Scientist: The target is a NifB/NifX family molybdenum-iron cluster-binding protein from Desulfobacterales: MRVAVAVWKDRISPVFDVSRDILVLDIENGIITGKHGERFASDNSAHKLTRLAELRVQKLICGAISQPLADMLTSNGIKTLSFIAGGIEEVIAAYLAGNLPNPALSMPGCCSRRRRSRREVGLGRYRKNTWDTGETTNQKDK

The starting nanobody, numbered sequentially along its chain, is: QVQLVESGGGLVQPGRSLRLSCAASGYDLVFYAMAWYRQAPGKQRELVASINFLGRTDYADSVKGRFTISRDNGKNTVYLQMNSLKPEDTAVYYCNVRYLDYWGQGTQVTVSS

Here is the predicted structure of the unmutated complex.
């Protein structure tokens, strides 16, 4: 299984939409069998999607992410564990132990509200609030 | 707001062809994987075909060689070409953004001798 972790220095990057550095992990039977760094050439969402697909990434661990970019990744088979916060080693250890998401490693006040049943009442479209989420996430980077 | 609208369904005789269309509005499909599902009465909804943003396709075994999924990003539309139709292809066909809860209303395909 190949997992990407959005990183900034020694921590999970706060906002994936503007993150350039990822740590790529190969995981077999709960054990890291390989890891290497990769760097995006730009913040462009299409570039990031294409690069993650080329790397054969199956899962992304990140902080905040805009709804359009999350939807692009999800629809193309890249699962996201978003709104994660903490040191890289701590987050990776929690992931390997099956302990993500975890309140101790979650960004304050952010969570996904996407549920199938809510989509069917129409109000779910408004709950996507991709622009409001992006605005709130960008403020956290400051 | 995503709206997916299917069209092209109808009643046809076995062995004939239909082409389904799924047009999107409020949403640019170019970087999303898209899928067709179908649901016959009393049966679970099943994946028929999918196409990712790079144009890579996948098909249910029951339709391989007969059905072709394609996309026209200039028209923001996804197609399902259904050849050599059989009575067991009778179902409501749904367009979907793969793995997400974005669905069209469905279009009925009936294959009856």
């Amino acid at each position: 299984m190949r997992v990407a972790v959005a990183v900034w220095k020694d921590r999970i990057s706060p906002v994936f939409d503007v993150s350039r550095d990822i740590l790529v992990l190969d995981i077999e039977n709960g054990i890291i069998t390989g890891k290497h760094g990769e760097r995006f050439a730009s913040d462009n969402s299409a570039h990031k999607l294409t690069r993650l697909a080329e790397l054969r990434v199956q899962k992304l661990i990140c902080g905040a992410i805009s709804q359009p970019l999350a939807d692009m990744l999800t629809s193309n088979g890249i699962k996201t564990l978003s709104f994660i916060a903490g040191g890289i080693e701590e987050v990776i250890a929690a992931y390997l132990a099956g302990n993500l998401p975890n309140p101790a490693l979650s960004m304050p006040g952010c969570c996904s509200r996407r549920r199938r049943s809510r989509r069917e009442v129409g109000l779910g479209r408004y709950r996507k609030n991709t622009w409001d989420t992006g605005e709130t996430t960008n403020q956290k980077d400051k | 707001q995503v709206q997916l609208v299917e069209s092209g369904g109808g009643l046809v005789q076995p062995g004939r062809s239909l082409r389904l269309s799924c047009a999107a509005s409020g949403y640019d499909l170019v970087f999303y994987a898209m899928a067709w599902y179908r649901q016959a009465p009393g049966k679970q909804r099943e994946l028929v075909a999918s196409i990712n943003f790079l144009g890579r396709t996948d098909y249910a075994d029951s339709v391989k060689g007969r059905f072709t999924i394609s996309r026209d990003n200039g028209k923001n539309t996804v197609y399902l070409q259904m050849n050599s139709l059989k009575p067991e292809d009778t179902a409501v066909y749904y367009c979907n953004v793969r793995y997400l809860d974005y669905w069209g209303q469905g279009t009925q395909v009936t294959v009856s001798s």

All structures and binding outcomes here are computed predictions, not laboratory measurements.

The first round makes F31->Y in CDR1 and L100->F in CDR3. Is binding diminished?

Colleague: No, it is predicted to be enhanced, and this variant becomes the incumbent. Y31 keeps the old contacts with target A46, L49, M72 and N76. F100 still lies against target D71 and T74 but, in a shifted pose, also reaches S75 and loop residues L123 and Y126. The larger ring may bridge helix and loop, though neither substitution is tested alone.

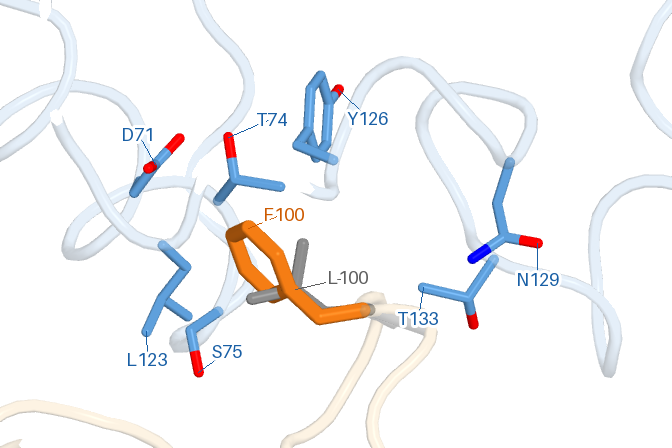
L100->F near target D71, T74, L123 and Y126, with the old binder overlaid on the new pose (old side chain gray, new orange, target residues blue). Each close-up shows one of several predicted models, with close polar atoms joined by dashes; the text goes by what most predictions agree on, which may be fewer bonds.

Scientist: Are F53->L in CDR2 and Y99->G in CDR3 beneficial, detrimental or neutral?

Colleague: Detrimental, by prediction. The smaller L53 holds target L49 and N76 but lets go of T50 and A53. Glycine gives up the tyrosine's packing against target T74, S75 and T133. Either loss could matter.

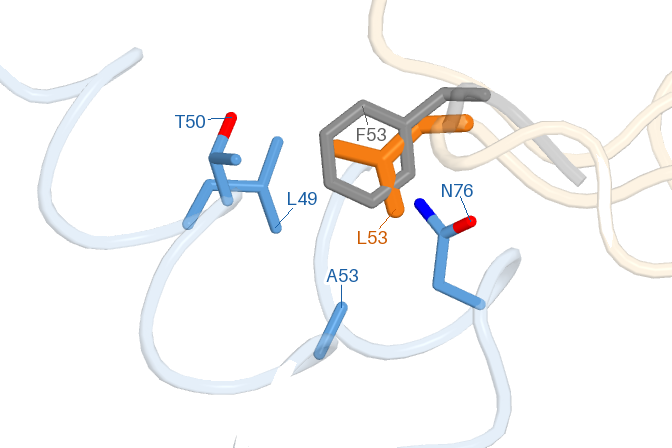
F53->L beside target L49, T50, A53 and N76.

Scientist: What do Y32->F, R56->K, D101->T and Y102->A do to complex formation?

Colleague: It is predicted to be strongly disfavoured. T101 cannot keep the aspartate's salt bridge to target R125, and A102 loses the tyrosine's packing and hydrogen bond at target L123. F32 also leaves L123, while K56 has no lasting contact. A loosened grip on the target loop is a plausible cause.

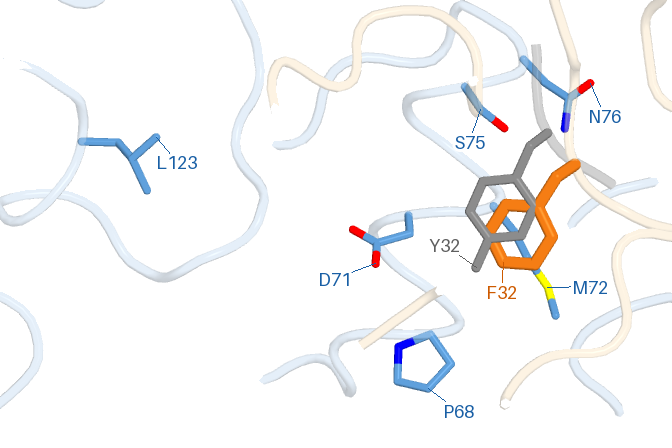
Y32->F among target D71, M72, S75 and L123.

Scientist: Would swapping the incumbent for a variant with L29->V, Y31->D, V97->A and Y102->R improve our hit?

Colleague: No, it is a large predicted setback, with no reliable pose to inspect. In the incumbent, Y31 rests on the target's nonpolar A46, L49 and M72, probably a poor home for aspartate. The other three positions all lie by target L123, and Y102->R could also bring a positive charge near target R125.

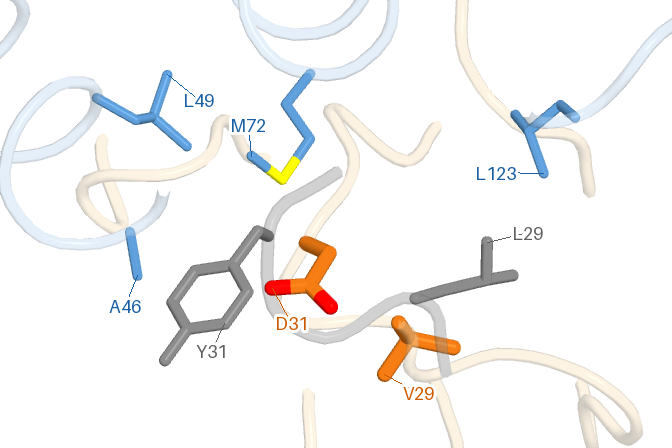
Y31->D and L29->V overlaid on the incumbent's pose, near target A46, L49, M72 and L123.

Scientist: If N52->L in CDR2 and Y99->G were the only differences, would binding remain the same?

Colleague: No, it is predicted to fall sharply. L52 settles against target N76, which the asparagine only grazed, but G99 loses the tyrosine's contacts and the nanobody docks differently. The small local gain apparently does not compensate.

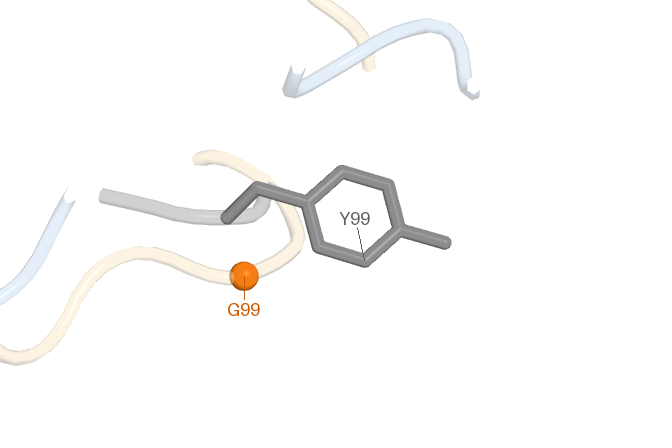
Y99->G, with the old binder overlaid on the new pose and no target residue close enough to draw.

Scientist: Is a variant with Y27->F, L29->N, Y31->V and Y99->A a stronger binder?

Colleague: No, it is predicted to be much weaker, and its placement is uncertain. The incumbent's Y27 and L29 touch target L123, while its Y31 and Y99 cover helical surfaces. Removing two rings and making a leucine polar may strip too much packing.

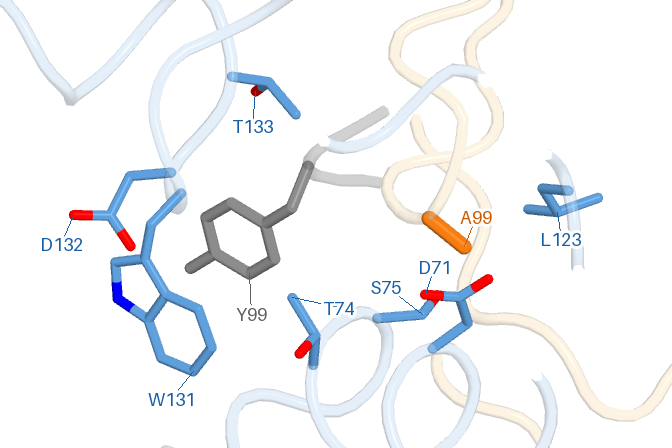
Y99->A overlaid on the incumbent's pose, near target T74, S75 and T133.

Scientist: Is binding diminished with N52->L and F53->L?

Colleague: Yes, greatly diminished in the prediction, with no dependable pose. F53 spans target L49, T50, A53 and N76, while N52 only brushes N76. Changing both neighbours may unsettle CDR2 in this background, but there are no new contacts to confirm that.

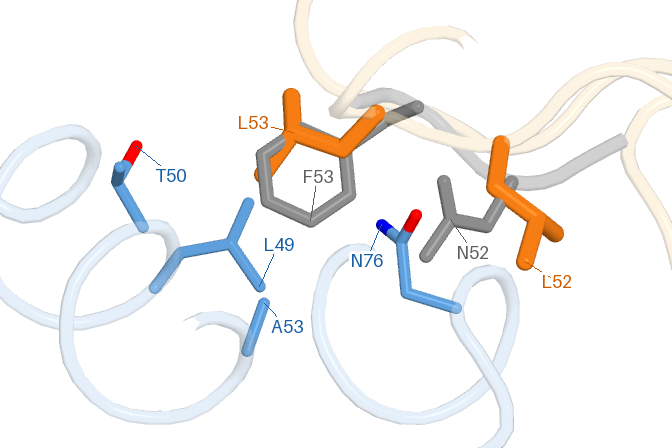
F53->L and N52->L with target L49, T50, A53 and N76.

Scientist: Which label suits L29->I, Y31->F, R56->T and F100->L: beneficial, detrimental or neutral?

Colleague: The prediction is detrimental. F31 preserves the tyrosine's contacts, but L100 retreats to target D71 and T74, and I29 leaves target L123. T56 removes a like-charge pairing with the target's own R56, yet the binder's D101 and Y102 lose their bonds to the target loop. This fits the idea that F100 helps hold that loop.

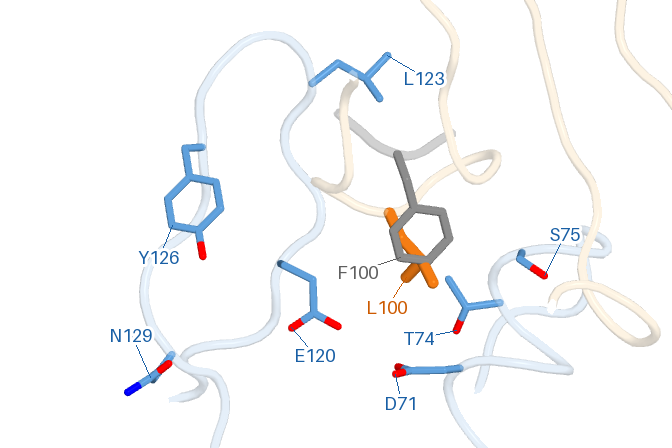
F100->L near target D71, T74, S75, L123 and Y126.

Scientist: How do L29->I and S50->H affect complex formation?

Colleague: It is predicted to be disfavoured. Position 50, in CDR2, makes no lasting contact either way. I29 again loses target L123, as do the packing of binder Y32 and the hydrogen bond of binder Y102. Isoleucine branches closer to the backbone than leucine and may fit less well here.

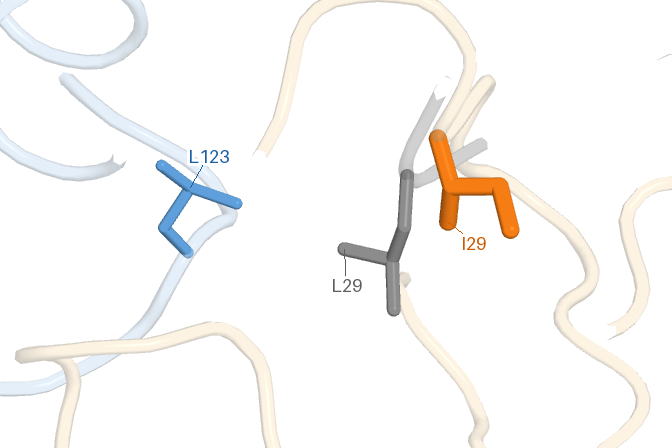
L29->I beside target L123.

Scientist: Would adopting A33->G, S50->H, N52->L and Y99->G improve on the incumbent?

Colleague: Yes, it is a predicted improvement, and all four carry forward. G33, in CDR1, hydrogen-bonds through its backbone to target N76 as well as S75. L52 leans on N76, H50 and G99 have no stable contacts, and binder R98 gains a hydrogen bond to the backbone of target S75. Since L52 with G99 fared badly before, G33, H50 or both seem to change the context. Losing the alanine's methyl may let the helix sit closer.

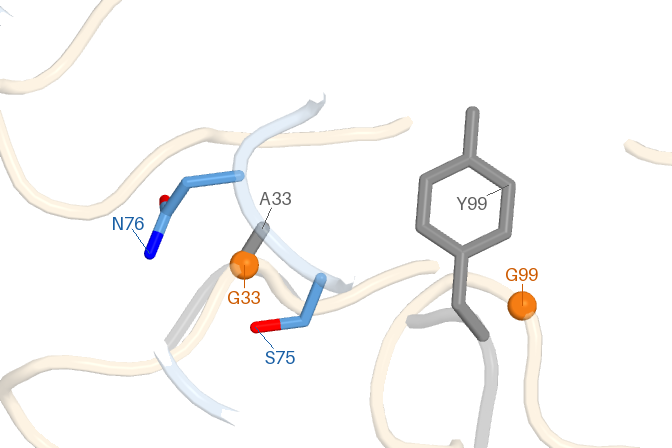
Y99->G and A33->G near target S75 and N76, with the old binder overlaid on the new pose.

Scientist: With only Y31->W and Y32->S changed, would binding stay the same?

Colleague: No, it is expected to drop steeply, and no trustworthy pose emerges. Tryptophan may crowd the site beside target A46, L49 and M72. Serine is probably too small to replace Y32's packing against target D71, M72 and L123.

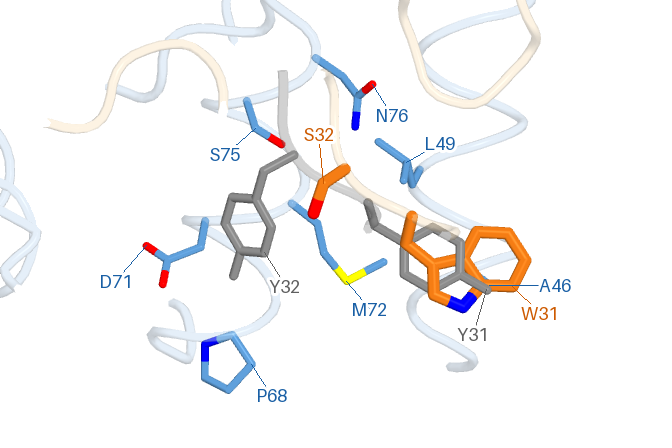
Y31->W and Y32->S near target A46, L49, D71 and M72.

Scientist: Do F53->Y and D101->S make a stronger binder?

Colleague: No, a weaker one is predicted. Y53 gains a hydrogen bond to target T50 but loses packing on A53 and N76, and binder F100 slips off target L123. Position 101 has no persistent contact before or after. An added hydrogen bond need not repay lost packing.

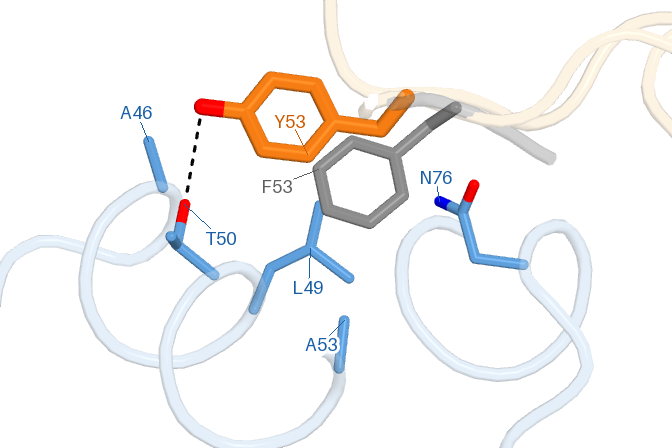
F53->Y beside target L49, T50, A53 and N76.

Scientist: Is binding diminished by F53->N and L54->T in CDR2?

Colleague: Yes, severely, according to the prediction, and the pose is unresolved. F53 covers the target helix around L49 and A53, with L54 just skimming A53. Two small polar side chains probably suit that nonpolar patch poorly.

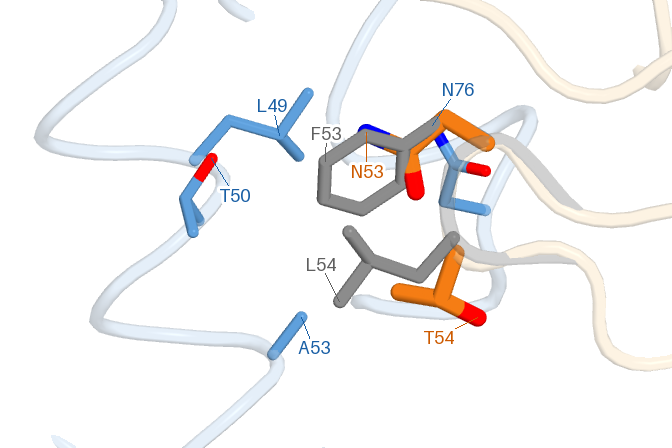
F53->N and L54->T overlaid on the incumbent's pose, near target L49, T50, A53 and N76.

Scientist: Are V30->E in CDR1 and F53->L beneficial, detrimental or neutral?

Colleague: Beneficial in the prediction, so both join the incumbent. Position 30 has no lasting contact before or after. L53 gives up target T50 but keeps L49, A53 and N76. The pose shifts, taking binder Y31 off target L49 and bringing framework Y37 and L47 onto target N129 and T130. F53->L appeared in two losing variants, so its value may depend on its surroundings, and the contacts do not explain E30's part.

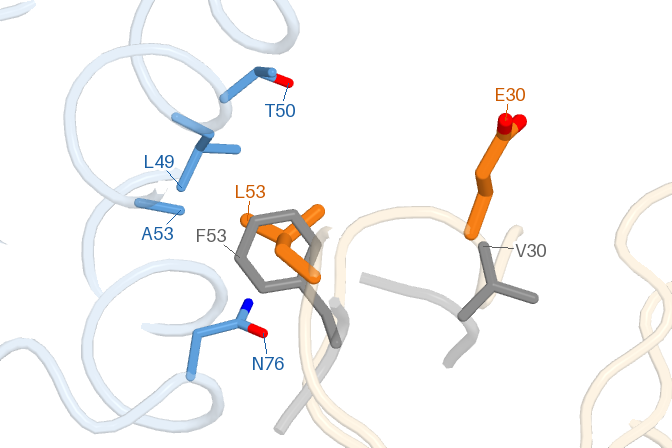
F53->L and V30->E, with target L49, T50, A53 and N76.

Scientist: What happens to complex formation with Y32->P, G33->A, F100->S and D101->Y?

Colleague: It is predicted to be heavily disfavoured, with no credible pose. Proline may distort CDR1 where Y32 meets target D71 and M72 and G33 bonds to target S75. Serine removes F100's bridging ring, and tyrosine forfeits D101's salt bridge, now with target R127. The blame cannot be divided.

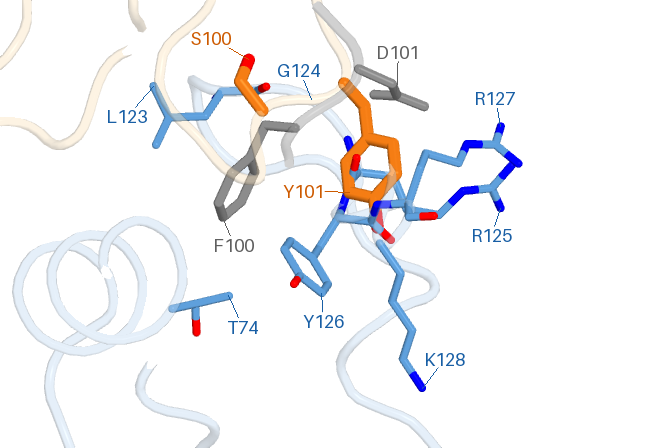
F100->S and D101->Y overlaid on the incumbent's pose, near target L123, R125, Y126 and R127.

Scientist: Which design is best overall?

Colleague: The incumbent from round fourteen: QVQLVESGGGLVQPGRSLRLSCAASGYDLEYYGMAWYRQAPGKQRELVAHILLLGRTDYADSVKGRFTISRDNGKNTVYLQMNSLKPEDTAVYYCNVRGFDYWGQGTQVTVSS

It carries V30->E, F31->Y, A33->G, S50->H, N52->L, F53->L, Y99->G and L100->F. Its predicted binding is far better than the starting design's, and its modelled interface is confident.

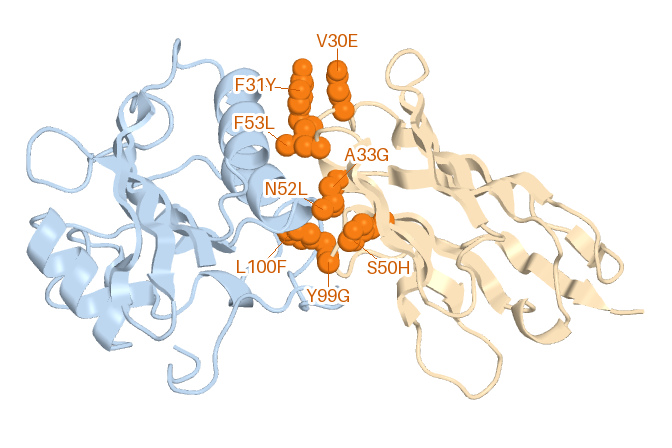
The final complex, with the target pale blue, the binder pale orange and side chains that differ from the start as orange spheres.

Scientist: What does this target want from a binder?

Colleague: The predictions favour gripping both its helices and its loop from G122 to D132. On the helices, they favour tyrosines at binder positions 31 and 32 and a hydrophobic side chain at 53, leucine in the final context. Backbone hydrogen bonds from binder 31, 33 and 53 engage target S75 and N76.

Toward the loop, they favour F100 spanning target D71 to Y126, with Y27 and Y102 against target L123. Charges pair up too: binder D101 with target R127, and binder R98 with target D132. Framework Y37 and L47 extend the interface, and H50 ends up against target W131. Glycine at 99 appears in a winning variant only alongside G33, H50 and L52.

The predictions disfavour variants that put small polar residues at binder 31, 32, 53 or 100, replace L29 or D101, or remove the ring at 102. Since every round combines substitutions, these are preferences for combinations, and a residue that loses in one background can still belong in another.